# Reviewing a minibinder for aminodeoxychorismate lyase

The starting design was an 85-residue minibinder that laid two helices against aminodeoxychorismate lyase from Actinomycetes. Every structure and outcome here reflects a computer prediction of the interface, and none was measured in a lab.

Target sequence: MAVGLGTGEGGVDIDRVEVNGAEADSEDLKVLARANYSHFSSMQVRGRAVRGLDLHLKRLDDSTRELFGTGLDDDRVRSCVRHALLASPDAVTVRVTIFSGHQDAVLRGEEVEPDVAVTTSAPIASRTSPVRLRTVEYERDLPHVKHAGTFGLSLRRRQAVLAGYDDVLFTDRNSRISEASISNIGFFDGERVIWPQAAVLPGIMMQLLQRGLAAKGIASERREIHLRDLGAWASDSPTLAAFLSNSISPAVPVASIDEAVLTVDPDVTDLLVNCYETNPWQIV

Starting design: MRRYRRRRRGRTEEEEEEVEWALDAAEKAIEYAEEYGDEEFLRQFLEGLYEELPPDDLEEVLEFMYENSEYFEDLIREYLRRLRR

Backbone model:
Amino acid sequence: MAVGLGTGEGGVDIDRVEVNGAEADSEDLKVLARANYSHFSSMQVRGRAVRGLDLHLKRLDDSTRELFGTGLDDDRVRSCVRHALLASPDAVTVRVTIFSGHQDAVLRGEEVEPDVAVTTSAPIASRTSPVRLRTVEYERDLPHVKHAGTFGLSLRRRQAVLAGYDDVLFTDRNSRISEASISNIGFFDGERVIWPQAAVLPGIMMQLLQRGLAAKGIASERREIHLRDLGAWASDSPTLAAFLSNSISPAVPVASIDEAVLTVDPDVTDLLVNCYETNPWQIV
Amino acid sequence: MRRYRRRRRGRTEEEEEEVEWALDAAEKAIEYAEEYGDEEFLRQFLEGLYEELPPDDLEEVLEFMYENSEYFEDLIREYLRRLRR
């Protein structure tokens, strides 16, 4: 297993690249090297199955309609992933990227059928060790799409790490908490999960947790969470816990947000992981 | 699998391809579960099959899994009994 995976840092070795259901050739790779109008979804595959495959496929279709003006056939994506899996071990990370070899035509407003890239790499293990977050005012372009415009995320995460934190937590111009660089954030107050009411990516892991919470009868809600109120909230609710959810880890505990110290409770982490684990593995 | 494959009259080509993929995925799922001793993975894989496959196809895949599992025969039999009720 590759070192550094599951720590949230990324940077995995890519084993294979396929485009439209075939091993990528040099022309495909030249296109991918310059592709910057694209969106993607990453998933952990075990036994050729994925938790939340239906959610991944829906998000890919929705984003393709928004960015390319066309739908994306679920069966086409599944075929591309299946082909990539033929050469893969039983545990593998898959990333599906939707892009166009005719990007200039897309940018001129033409409808072209998009291309499907599938990369495979080593599996990534979940993280449960706590993180310390630094807040930064920042909002992604088109926050509901997981697109290639990730420079702003990368820059701010790097700056937070250099400042001694593990990751960044974003706020909007009204100081409302939204999301981390690669994760949704949630809070557990002892009774329910609270998600920020803000412009965020609808992360697949967040949606899987929502399914699991419903299956276990645990309430959840959306709420505006103002950074200035966080200290008082944590003080008034000493069991208040925060966690990050991303494509790898269902619940990474948050030890602090700026100077606000939060409770790290392994029982809350276990509860959330158990909620996630109620989701079936769906064959690709 | 056996009779359906040879006859093909009960399935379209696309339906046959789906069953073949499910059998291959089931084989990999057993390999993974047995290598890592991960019964909970296999249980949720079986739940996934129930959600995704028509009953006749599901029965074929479950029978294949039962015949090919060294350590989880009892779990797979539980799911066969559930289907056959």

Helix 1 of the binder faced an arginine-rich surface. Its E18 and D24 formed salt bridges with target R82 and R48, respectively. Between them, W21 lay against both arginines and target L85 and hydrogen-bonded to the backbone of target V284. Further along, binder K28 and Y32 touched target D90.

Helix 2 followed the target's C-terminal loop. Binder F41, F45 and L49 together covered target W281 and I283, while binder Q44 and E52 hydrogen-bonded to the loop's backbone.

Each design was made from the baseline, meaning the best design up to that point, and was compared with it.

## 1. A22L

Introducing A22L lowered predicted binding. The helix 1 alanine had only grazed target I283, and leucine pressed against it. However, binder Q44 traded its backbone hydrogen bond with target W281 for bonds to target R51 and E277, and binder F45 and E52 lost contact with target W281 and Q282, respectively. The extra bulk may have nudged helix 2 out of position. The baseline kept A22.

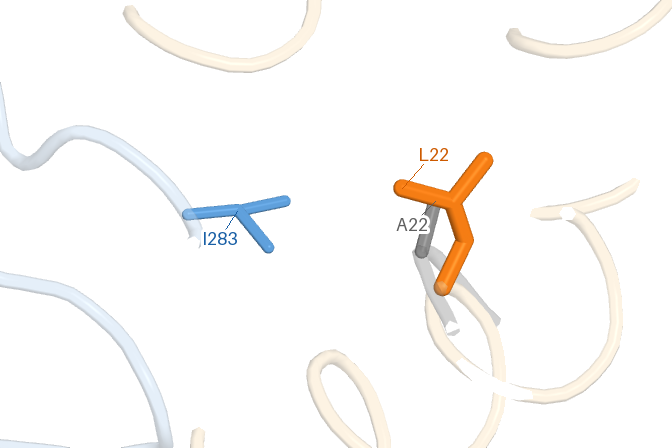
A22L beside target I283, with the old side chain in gray, the new one in orange and the target in blue. The close-ups each come from a single predicted structure, whose polar contacts are dashed; the text counts only contacts that most of the models share.

## 2. E18N/E51W

Once E18N/E51W was made, the modelled interaction was severely undermined. On helix 1, asparagine reduced the salt bridge with target R82 to a neutral hydrogen bond. On helix 2, tryptophan leaned on target P280, which glutamate had hardly reached. Binder A25, K28 and Y32 also lost contacts. Giving up the charge pair was a plausible cost, but the edits were not tested separately. Both were dropped.

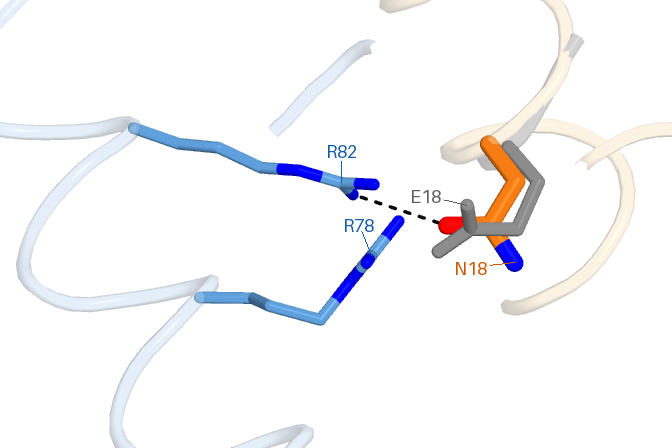
E18N with target R78 and R82.

## 3. E31Y/E52Y

E31Y/E52Y left predicted binding about unchanged. Y31 removed a negative charge near target D90 but made little contact there. Y52 gave up glutamate's contact with target Q282 and its hydrogen bond to the backbone of target I283. It lay against target R78 and I283 instead, hydrogen-bonding to the arginine. Gains and losses may have cancelled, and the baseline stayed as it was.

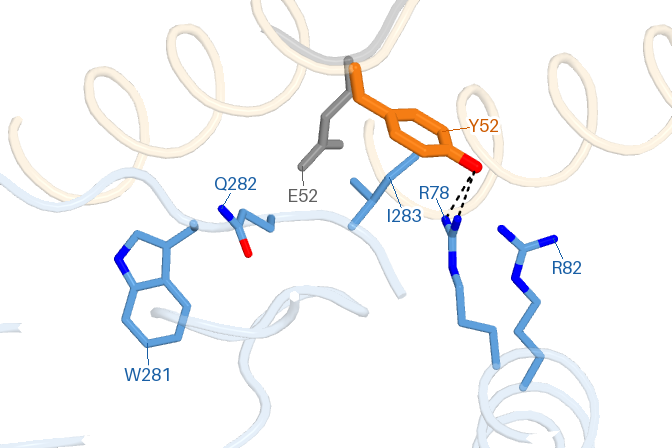
E52Y among target R78, R82, W281, Q282 and I283.

## 4. E18D/A25H

In the presence of E18D/A25H, predicted binding appeared greatly diminished. The complex could not be placed reliably, so only the old contacts offered clues. Aspartate may have been too short to reach target R82, or histidine too large for alanine's place against target R48 and I283. Neither helix 1 edit was kept.

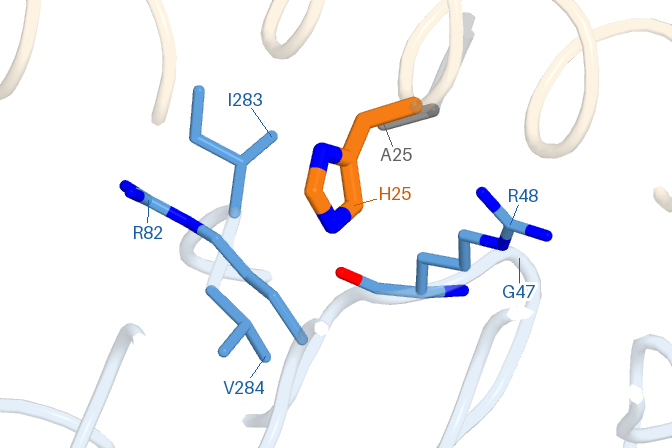
A25H with target G47, R48, R82, I283 and V284.

## 5. Y32A

Introducing Y32A left predicted binding essentially intact. The tyrosine on helix 1 had rested against target R46 and D90, which alanine only skimmed. Binder K28 and E31 also drew away from target D90, while binder D38 gained a salt bridge with target R46. The ring seemed dispensable, perhaps because that charge pair compensated. With no clear gain, the baseline retained Y32.

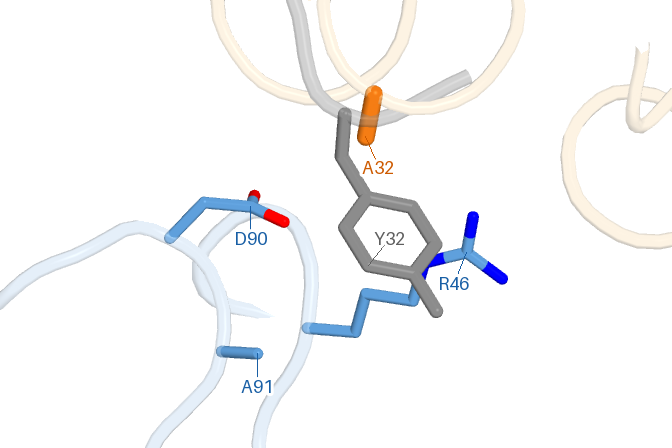
Y32A near target R46, D90 and A91.

## 6. E51H

Once E51H was made, the computed interaction was weakened. The helix 2 glutamate had brushed target P280, whereas histidine held no lasting contact with the target. So small a change in contacts did little to explain the result. E51 stayed.

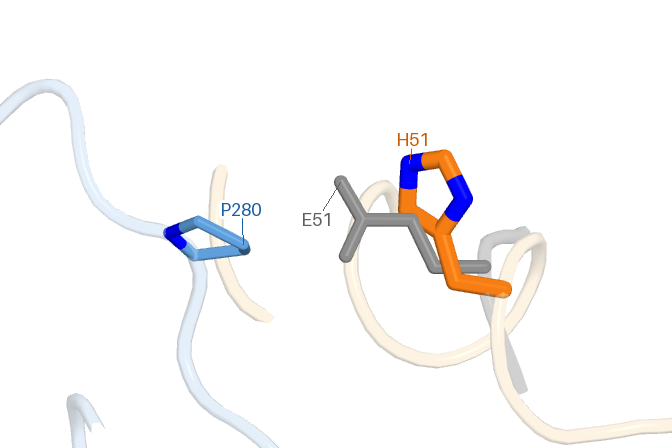
E51H and target P280.

## 7. E47Q

E47Q weakened predicted binding. The neutral glutamine on helix 2 made fuller contact with target P280 than glutamate had, and binder E18 gained a salt bridge with target R78. These apparent gains left the decline unexplained, a reminder that added contacts need not improve a design. The edit was discarded.

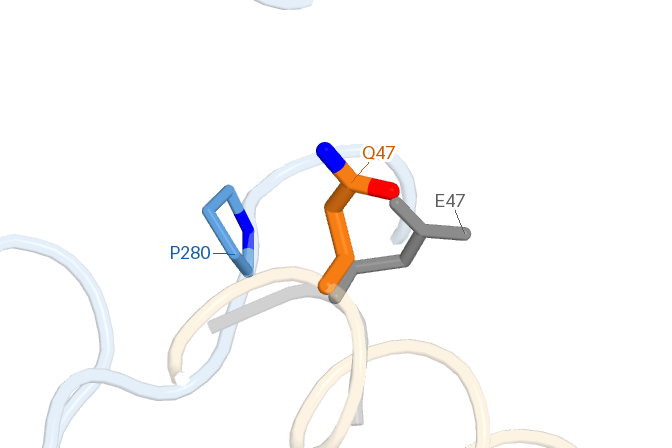
E47Q next to target P280.

## 8. E31D

In the presence of E31D, modelled binding appeared diminished. Both glutamate and aspartate placed a negative charge near target D90, so the likely repulsion remained. The contacts did not show why the shorter acid fared worse, although aspartate is generally less suited to a helix. The baseline kept E31.

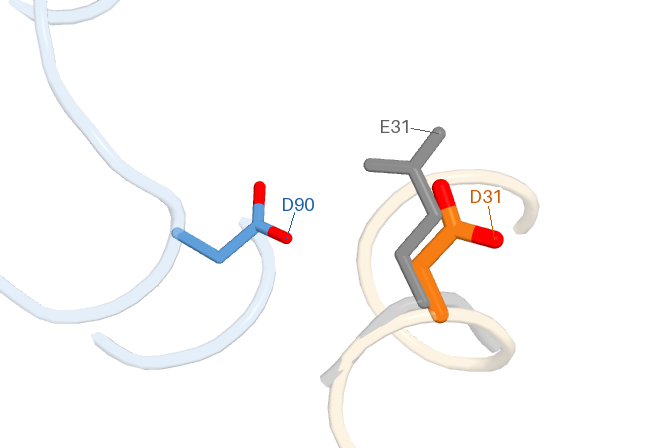
E31D facing target D90.

## 9. K28S/F41M

Introducing K28S/F41M raised predicted binding. On helix 1, lysine had touched target G47, R48 and D90, bringing its positive charge close to the arginine. Serine still touched target G47 and R48, shed that charge and hydrogen-bonded to target D90. On helix 2, flexible methionine took over phenylalanine's contacts with target R46 and W281.

Relief of repulsion and the new hydrogen bond offered a reasonable explanation, but a better fit from methionine was also possible, and neither edit was tried alone. This design became the baseline.

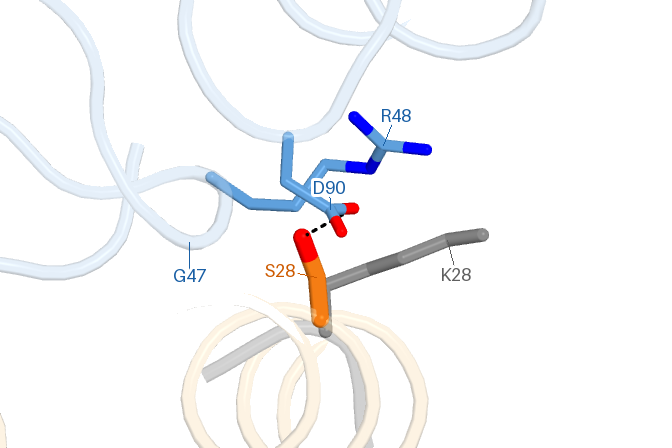
K28S with target G47, R48 and D90.

## 10. L49V/E52T

Once L49V/E52T was added to the new baseline, the predicted interaction was undermined. Valine still reached target I283, but threonine lost glutamate's contact with target Q282 and found no stable replacement. Binder Q44 picked up contacts with target N279 and P280. Both new side chains were shorter and beta-branched, which could have cost reach or helix 2 stability. The pair was set aside.

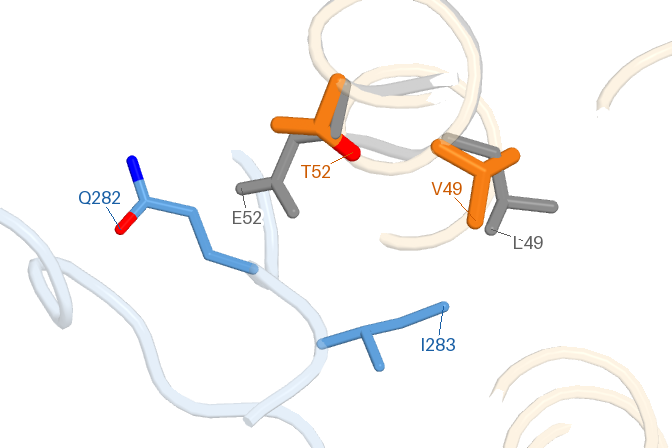
L49V/E52T beside target Q282 and I283.

## 11. E40R

E40R sharply weakened predicted binding. The helix 2 glutamate had scarcely met target E277, while arginine lay against it and formed a salt bridge. That attractive-looking contact did not account for the loss, though reversing a charge on this arginine-rich surface may have had wider costs. E40 remained.

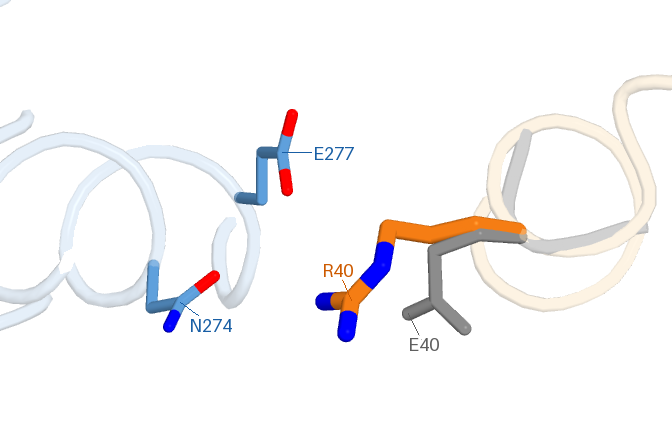
E40R near target N274 and E277.

## 12. Q44L

In the presence of Q44L, computed binding appeared much diminished. The helix 2 glutamine had touched target T278 and shared a backbone-to-backbone hydrogen bond with target W281. Leucine lost both and met target P280 instead. Because that bond needs no side chain, the branched leucine probably interfered by holding the two backbones apart. The edit was not retained.

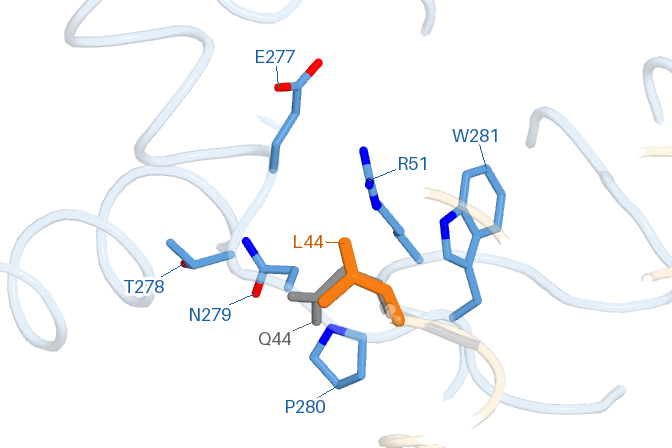
Q44L with target R51 and the stretch from E277 to W281.

## 13. F45H/E47L

Introducing F45H/E47L greatly lowered predicted binding. Phenylalanine on helix 2 had nestled among target A49, W281 and I283. The smaller, more polar histidine made only glancing contact with these and with target G47. Leucine at binder position 47 remained as marginal to target P280 as glutamate had been. Lost hydrophobic packing was the likelier cause, though E47L could have contributed. Neither edit was carried forward.

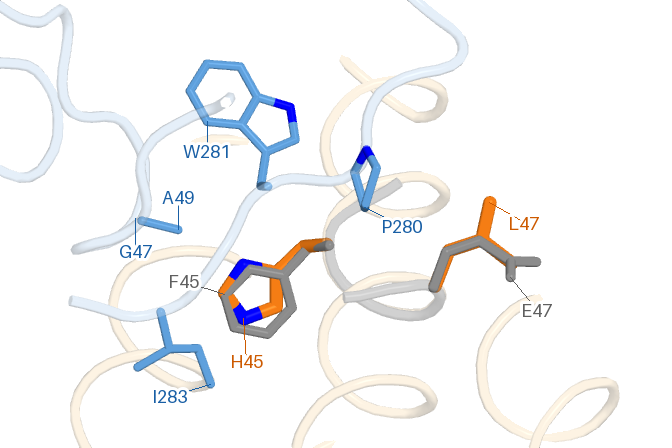
F45H/E47L with target G47, A49, P280, W281 and I283.

## 14. Q44G

Q44G strengthened predicted binding. Glycine gave up the contact with target T278 but preserved the backbone hydrogen bond with target W281. Taken with the leucine result, this suggested that close approach between the backbones mattered more here than side-chain contact. The edit was kept.

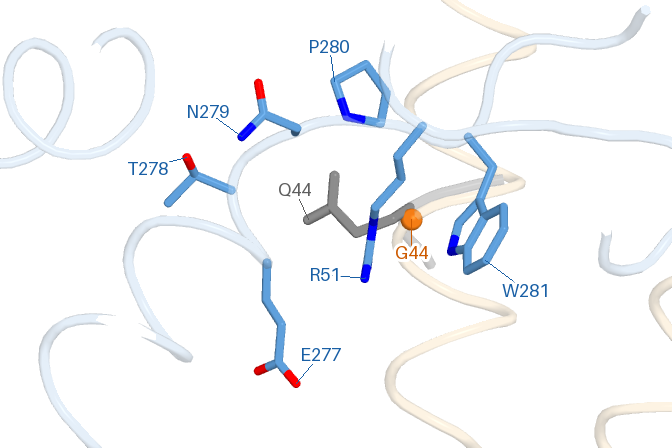
Q44G with target R51 and residues E277 through W281.

## The final design

The best design carried K28S/F41M/Q44G. It was predicted to bind far better than the start, with a confidently modelled interface. In that model, binder E40 formed a salt bridge with target R51, offering a possible reason in hindsight for the poor showing of E40R.

Final design: MRRYRRRRRGRTEEEEEEVEWALDAAESAIEYAEEYGDEEMLRGFLEGLYEELPPDDLEEVLEFMYENSEYFEDLIREYLRRLRR

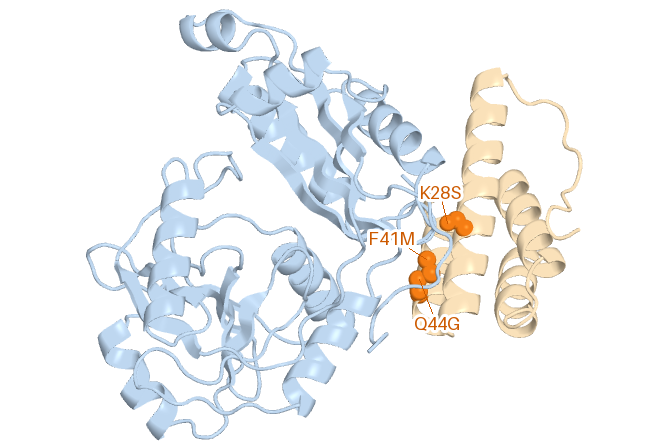
The final complex, with the target in pale blue, the binder in pale orange and the side chains that differ from the start as orange spheres.

## What this target wants

On helix 1, the predictions favored acids at E18 and D24 to meet target R82 and R48, with the large aromatic W21 between them, although W21 and D24 were never varied. They favored small residues at A22 and A25 near target I283, and a small, neutral hydrogen-bonding residue at S28. The evidence for A25 and S28 came only from paired edits. The ring of Y32 appeared optional.

On helix 2, the predictions favored hydrophobic M41, F45 and L49 over target W281 and I283, and glycine at position 44, where the backbones met. Glutamate was preferred at binder positions 40, 47 and 51, while position 52 seemed to need a side chain long enough to reach the target.

The predictions argued against bulk at binder positions 22 and 44, a positive charge at 40, aspartate at 31 and, less certainly, a polar ring at 45 or a shorter side chain at 18. They also disfavored new side-chain contacts that came at the expense of the backbone hydrogen bond with target W281.